Q: The target is a DUF3343 domain-containing protein from Tissierellia: MNKYIVFHSTSLVFKSEKIIKDRNIDYKIIPTPKIYDQVYCGVCICIDEGNYNRVKKLLNDNYIEHYTG

The starting antibody Fv, numbered sequentially along each chain, is: VH: QVKLVESGGGVVQPGRSLRLSCEASGFTFDVYIDHWVRQAPGKGLEWVAVIFGKEGITYYADSVKGRFTISRDNSKNTVFMQMDSLRAEDTAVYYCHRIDFGLDDISSYWGQGTLVTVSS VL: DIQMTQSPSTLSASVGDRVTITCRASQFIGDDLAWYQQKPGKAPKLLIYKASTLESGVPSRFSGSGSETHFTLTISSLQPDDVATYYCQEFKSVQFTFGQGTKVEIK

The predicted pose of the binder on its target:
């Protein structure tokens, strides 16, 4: 089951991508689902549910503001 | 060392097509954001198109939407822009701009530009 | 869409003067702002990112400040080598919008 992590800015998406990729966690960059795109950046990160909490912790540890919808 | 080189500019008549290439060399990572940015003679910088991620998600300025197509071949480390139905207002120097977002820094790389002139 | 408005459009100052250029975003962009210097016939060069962080190799007379919607680029003591056009760029949207530019001249 896929989970979405949304961000306020494009810069945060790609900083997060670098962290996630460096840890060899599978992810995709996708267009932000329309229910979120009124407030958040137009691209977001898609993560498998099994990695979701691990990724949220990584982003928190690096002080990257993010949201789950 | 690291370098971006644009090519494919030239003089064409309105309604014709051109294909721009941006060859990247000396880069080791694949989490870049690639843009085409243009500058008409005597004018400011204008964002034109961007390509994101390995999935190749693209966005375009309204002024070029439907006429220009950005693409990327990661095996050749080359970014392309197909420009169809060219108009006089597309006359500009076209820059390839690559951004790498690090944790603590940002790296910004520009090519030298390639001139596109569209004249009747 | 985010609009970036720079002021002034043109600025003339003497060598040694303190020069301030402003950039205003039409929406909150946090600190997702960069400043570029462009000399005639050359590609732009990154000066400042994250609103206030100086790029490596950029003289310390350059500084950036501001957040949210109002940003400034300051040259503490203008030098002849600083004659150029300066642009801000936002990194919040997928459009990566530039300001219209500020031309700095020596009078």
């Amino acid at each position: 089951m896929n989970k979405y992590i949304v961000f306020h800015s494009t810069s945060l998406v790609f900083k997060s991508e670098k962290i996630i990729k460096d840890r060899n966690i599978d992810y995709k960059i996708i267009p932000t689902p329309k229910i979120y795109d009124q407030v958040y950046c137009g691209v977001c990160i898609c993560i498998d549910e099994g990695n979701y909490n691990r990724v949220k912790k990584l982003l928190n540890d690096n002080y990257i503001e993010h949201y789950t919808g | 060392q690291v370098k971006l080189v644009e090519s494919g500019g030239g003089v064409v008549q309105p309604g014709r097509s051109l294909r721009l290439s941006c060859e990247a060399s000396g880069f080791t990572f694949d989490v870049y954001i690639d843009h085409w940015v243009r500058q008409a003679p005597g004018k400011g910088l204008e964002w034109v198109a961007v390509i994101f991620g390995k999935e190749g998600i693209t966005y375009y300025a309204d002024s070029v939407k439907g006429r220009f197509t950005i693409s990327r071949d990661n095996s050749k480390n080359t970014v392309f822009m197909q420009m169809d139905s060219l108009r006089a207002e597309d006359t500009a120097v076209y820059y390839c701009h690559r951004i790498d977002f690090g944790l603590d820094d940002i790296s910004s790389y520009w090519g030298q530009g390639t001139l596109v002139t569209v004249s009747s | 869409d985010i609009q970036m408005t720079q002021s002034p459009s043109t600025l003339s100052a003497s060598v040694g003067d303190r020069v301030t250029i402003t950039c205003r975003a039409s929406q909150f962009i946090g600190d997702d702002l960069a400043w570029y210097q462009q000399k005639p016939g050359k590609a732009p060069k990154l000066l400042i990112y994250k609103a206030s962080t100086l790029e490596s190799g950029v003289p310390s007379r350059f500084s950036g400040s501001g957040s949210e919607t109002h940003f400034t680029l300051t040259i503490s003591s203008l030098q002849p080598d600083d004659v150029a056009t300066y642009y801000c760029q936002e990194f919040k949207s997928v459009q990566f919008t530039f300001g219209q530019g500020t031309k700095v001249e020596i009078k």

A: All structures and outcomes here are computed predictions, not measurements.

Q: What does VH F29D/F52M/I57V/F101Y do?

A: Predicted affinity is higher, and this becomes the parent. In CDR-H1, VH Asp29 forms a salt bridge with target Lys21, where phenylalanine had no stable contact. In CDR-H2, VH Met52 keeps target Phe14 and trades Thr10 for Val43. The other swaps preserve their contacts, while VH Asp100 loses its bridge to target Lys18. The new charge pair may help, but no swap is isolated.

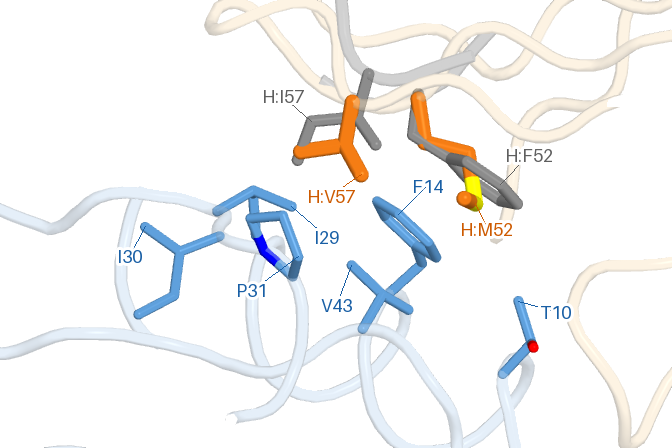
VH I57V/F52M is shown near target Phe14, Ile29 and Val43, with old side chains gray, new ones orange and target residues blue. Each close-up shows one of several predicted models, with close polar atoms joined by dashes; the text counts only contacts that most of the models share.

Q: And VL F91Y/K92L, in CDR-L3?

A: The pair is predicted to be harmless, and the parent stays. VL Tyr91 rests against target Ser11. VL Leu92 loses target His8 but keeps its backbone hydrogen bonds to Thr10, which need no lysine side chain.

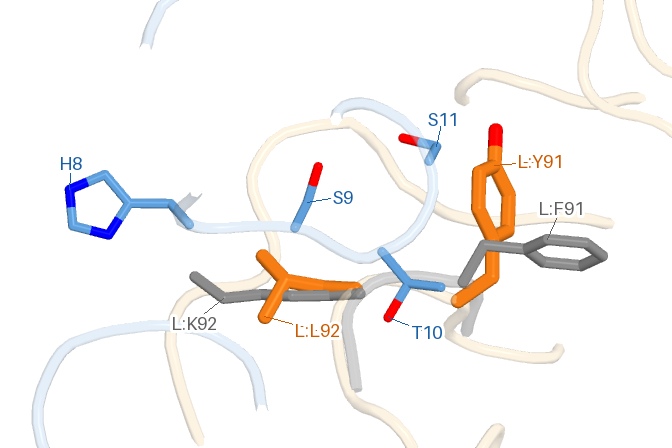
VL K92L/F91Y is shown with target His8 through Ser11.

Q: What about VL D32F/V94W?

A: Predicted affinity is far lower, with no reliable pose. Phenylalanine cannot reproduce the hydrogen bonds from VL Asp32, in CDR-L1, to target Ser9 and Ser11. Tryptophan may also crowd target Gly42 and Val43, where VL Val94 fits.

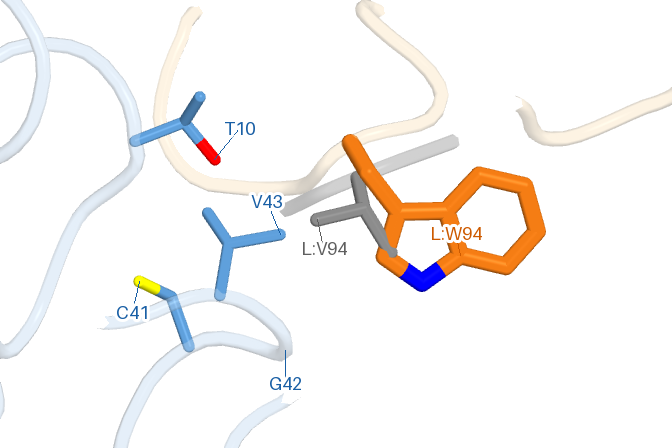
VL V94W appears beside target Gly42 and Val43.

Q: How does VH I33T/Y101F fare?

A: It is predicted to be helpful and becomes the parent. The smaller, more polar VH Thr33 still touches target Phe14, and VH Phe101, in CDR-H3, still meets target Ser11 and Phe14. These unchanged contacts don't explain the gain.

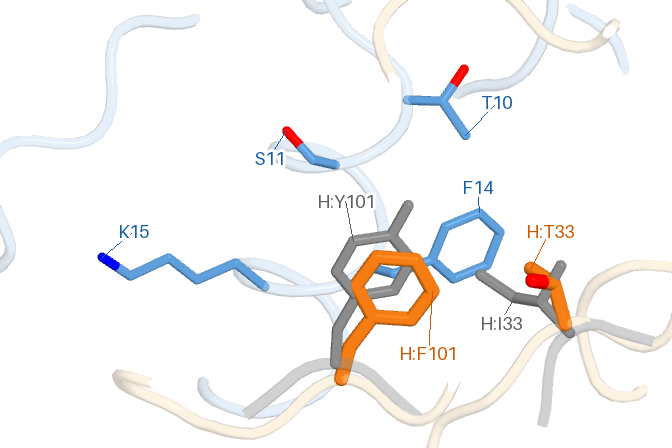
VH Y101F/I33T is drawn with target Ser11 and Phe14.

Q: What happens with VH D30Y/G53L/F101L?

A: The trial is predicted to be very harmful. No pose is dependable, but tyrosine removes the charge that pairs VH Asp30 with target Lys18. The leucines take an aromatic ring away from target Phe14 and add bulk at VH Gly53, where room may be scarce.

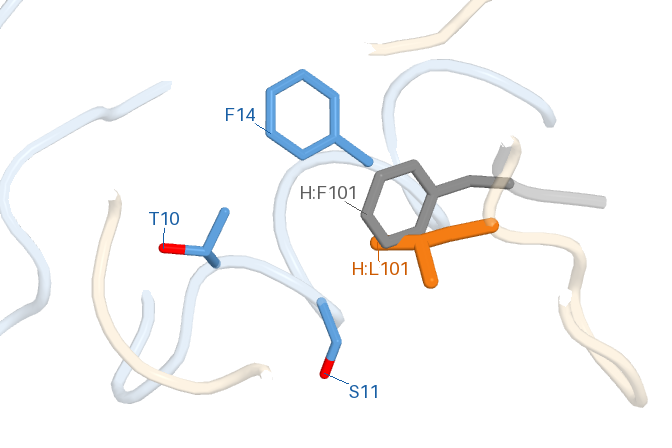
VH F101L is shown near target Ser11 and Phe14.

Q: And VH D30Y/V57Y/L103Y with VL K92T?

A: Predicted affinity is much lower. VH Tyr103 adds hydrogen bonds to target Asp22 and Arg23, VH Tyr57 keeps valine's partners, and VL Thr92 exchanges target His8 for Tyr40. However, VH Tyr30 loses the bridge to target Lys18, a possible cost. Extra contacts alone don't ensure improvement.

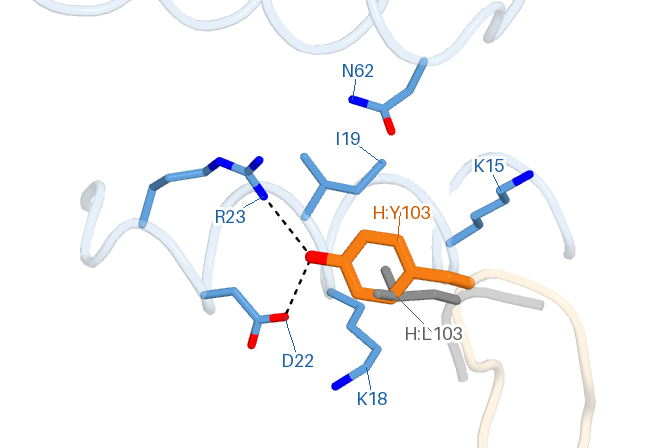
VH L103Y appears with target Lys18, Asp22 and Arg23.

Q: What does VL D32A/F91Y give?

A: Far lower predicted affinity. VL Ala32 loses the hydrogen bonds to target Ser9 and Ser11, while VL Tyr91 lies against Ser11 without the earlier backbone bond. Since F91Y is tolerated alongside K92L, losing the aspartate is the likelier cause.

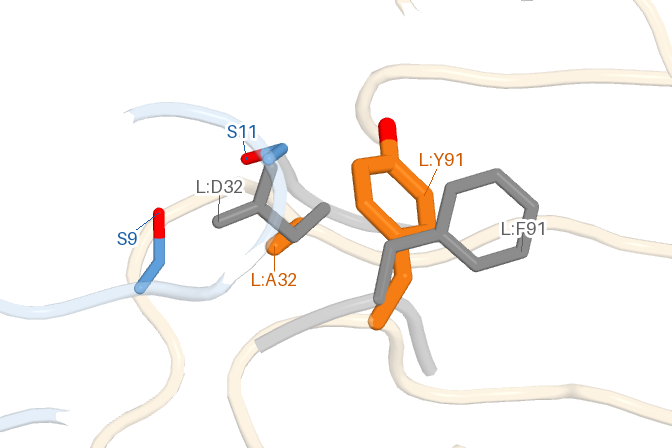
VL F91Y/D32A is drawn beside target Ser9 and Ser11.

Q: How about VH D30Y/F101M with VL D32N/K92P?

A: This set is predicted to be strongly harmful, and its pose is uncertain. It removes interface charges and the ring beside target Phe14. Proline also lacks an amide hydrogen and restricts the backbone, so it may disrupt the bonding between VL Lys92 and target Thr10.

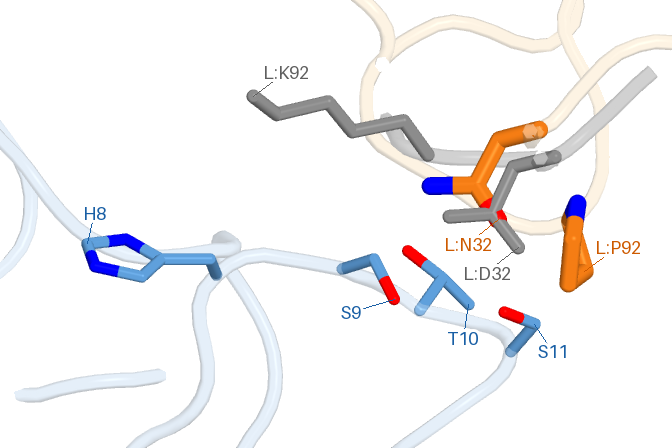
VL K92P/D32N is overlaid on the parent's pose near target His8 through Ser11.

Q: What comes of VH M52V/G53Y/F101L/G102R?

A: Predicted affinity is far lower, without a trustworthy pose. VH Met52 and Phe101 both contact target Phe14 in the parent. Shrinking them while enlarging the neighbouring glycines may spoil the fit around that ring.

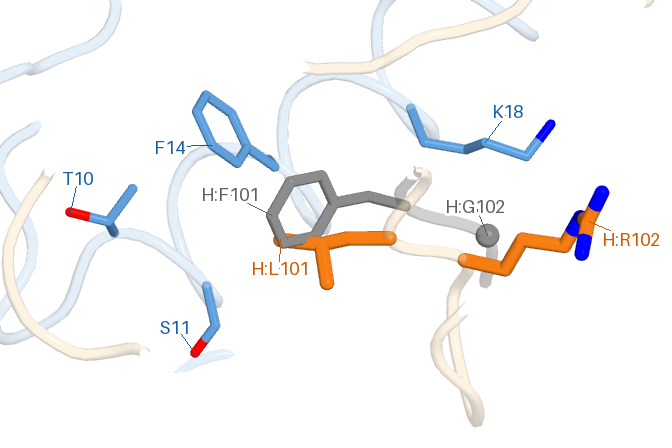
VH F101L/G102R is shown with target Phe14 and Lys18.

Q: And VH L103Y with VL D32E?

A: Predicted affinity is about unchanged, so the parent stays. VL Glu32 keeps the hydrogen bonds to target Ser9 and Ser11, suggesting that either carboxylate serves. VH Tyr103 gains bonds to target Lys15 and Asp22 but leaves Ile19.

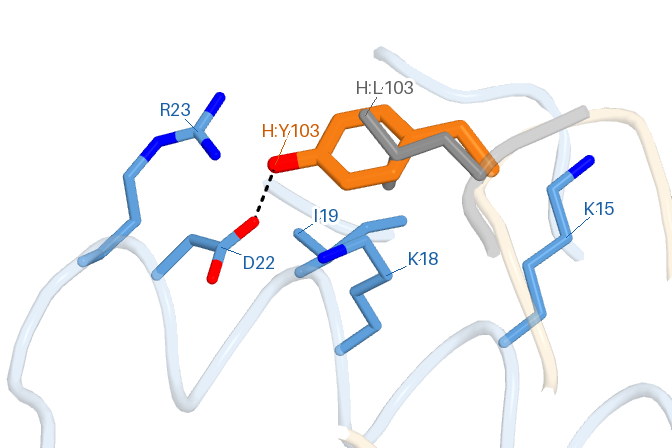
VH L103Y appears near target Lys15, Ile19 and Asp22.

Q: What does VH G56N/D100L/F101Y do?

A: These swaps are predicted to be helpful and are carried forward. VH positions 56 and 100 have no stable target contact before or after, and VH Tyr101 keeps target Phe14 but leaves Ser11. Some backbone bonding to target Thr10 shifts from VL Lys92 and Ser93 to VL Phe91. None of this clearly explains the gain.

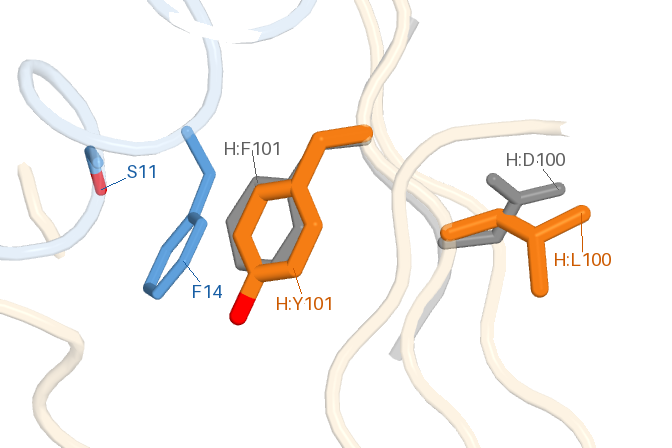
VH F101Y/D100L is drawn with target Ser11 and Phe14.

Q: What about VH G53I/L103V with VL D32L?

A: Much lower affinity is predicted, and the pose is unresolved. VL Leu32 has no polar side chain for the target serines, VH Ile53 may strain its loop, and the shorter VH Val103 may miss target Lys18.

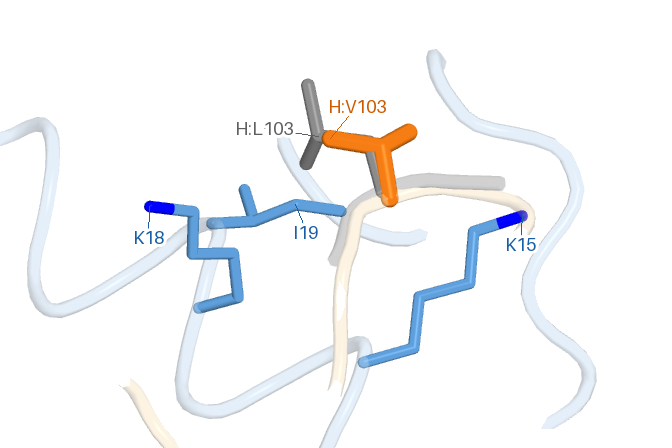
VH L103V is overlaid on the parent's pose beside target Lys15, Lys18 and Ile19.

Q: How does VH G53H/V57I/D104E fare?

A: It is predicted to be harmful. VH His53 gains a hydrogen bond to target Glu17, but VH Ile57 loses target Ile29 and Ile30, and VH Met52 loses target Val43. VH Glu104, like aspartate, only grazes target Lys15. Isoleucine fits in the starting design, so histidine may be displacing CDR-H2.

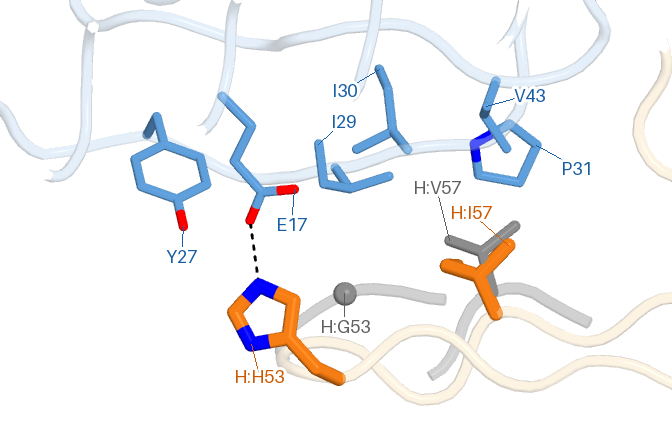
VH V57I/G53H appears with target Glu17 and Ile29 through Pro31.

Q: And VH D29E/D30G with VL F91A?

A: Predicted affinity is lower. VH Glu29 preserves the bridge to target Lys21, but VH Gly30 trades the bridge to target Lys18 for a backbone bond to Lys21. VL Ala91 loses its backbone bonds to target Thr10 and Ser11, perhaps because the ring normally braces the loop.

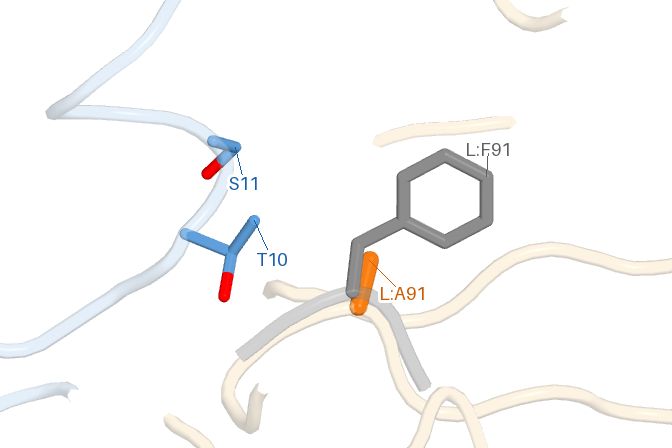
VL F91A is shown beside target Thr10 and Ser11.

Q: What happens with VH D30S/E55L/Y101A/L103G?

A: Together they are predicted to be very harmful. VH Ser30 loses the bridge to target Lys18, and VH Leu55 loses both packing and a hydrogen bond to target Ile29. VH Ala101 still touches target Phe14 but offers less surface, while VH Gly103 only brushes target Lys15 and Lys18. Any of these could contribute.

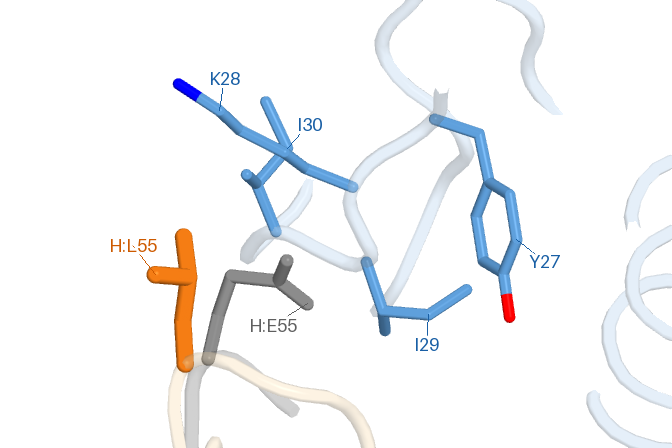
VH E55L is drawn near target Lys28 and Ile29.

Q: How about VH M52Y with VL K92N?

A: Lower affinity is predicted. VH Tyr52 keeps target Phe14 and Val43, but VH Glu55 and Val57 stop packing against target Ile29, possibly shifted by the ring. VL Asn92 keeps its backbone bond to target Thr10 but loses His8 and Ser9.

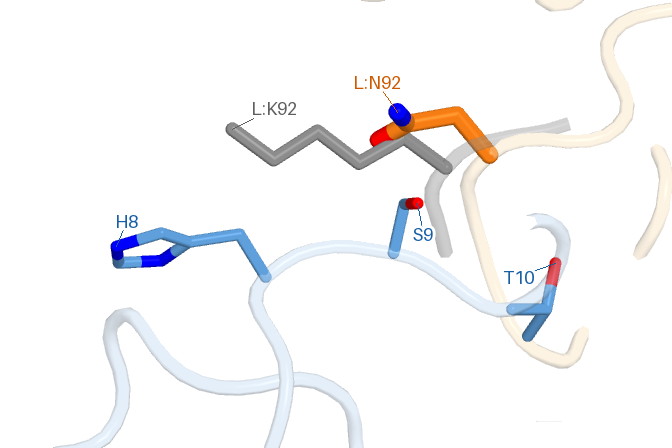
VL K92N appears with target His8, Ser9 and Thr10.

Q: And VH D30N/Y59V/Y101K with VL S93T?

A: Predicted affinity is far lower. Neutral VH Asn30 loses the bridge to target Lys18, and VH Val59 lacks the hydroxyl that bonds to the backbone of target Gly42. VH Lys101 keeps target Phe14 but approaches Lys15, which may repel it. VL Thr93, like serine, hardly meets the target.

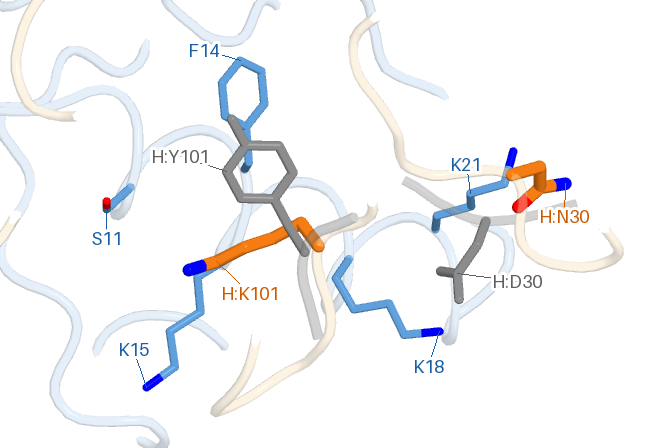
VH Y101K/D30N is shown with target Phe14, Lys15, Lys18 and Lys21.

Q: Which design is best overall?

A: The one carrying VH F29D/I33T/F52M/G56N/I57V/D100L/F101Y with VL unchanged, whose predicted affinity is far higher than the start's: VH: QVKLVESGGGVVQPGRSLRLSCEASGFTDDVYTDHWVRQAPGKGLEWVAVIMGKENVTYYADSVKGRFTISRDNSKNTVFMQMDSLRAEDTAVYYCHRILYGLDDISSYWGQGTLVTVSS VL: DIQMTQSPSTLSASVGDRVTITCRASQFIGDDLAWYQQKPGKAPKLLIYKASTLESGVPSRFSGSGSETHFTLTISSLQPDDVATYYCQEFKSVQFTFGQGTKVEIK

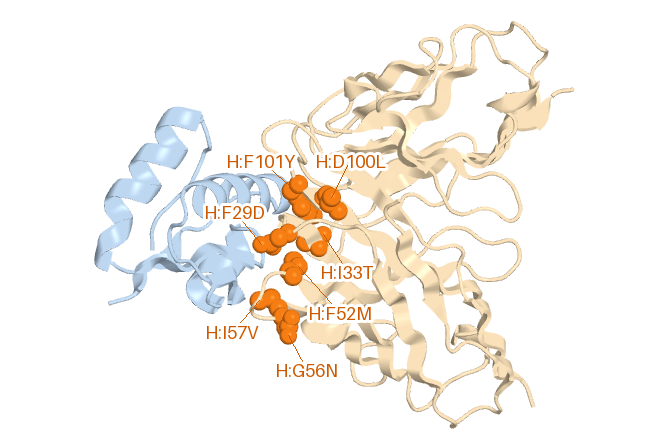
The final complex shows the target in pale blue, the binder in pale orange and changed side chains as orange spheres.

Q: What does this target want from a binder?

A: The predictions favor acidic side chains at VH 29 and 30, facing target Lys21 and Lys18, and at VL 32, facing target Ser9 and Ser11. Around target Phe14, they favor VH Val31, Thr33 and Met52, plus phenylalanine or tyrosine at VH 101.

They also favor VH Glu55 and Tyr59 bonding to the target backbone, valines at VH 57 and VL 94 against hydrophobic patches, and VH Leu103 along target Lys18. VL Phe91 and Lys92 supply the backbone that meets target Thr10 and Ser11.

They disfavor bulk at VH Gly53, removing the charge of VH Asp30 or VL Asp32, and losing the ring at VH 101. Each of those swaps comes with others, so these preferences are inferred from recurring patterns.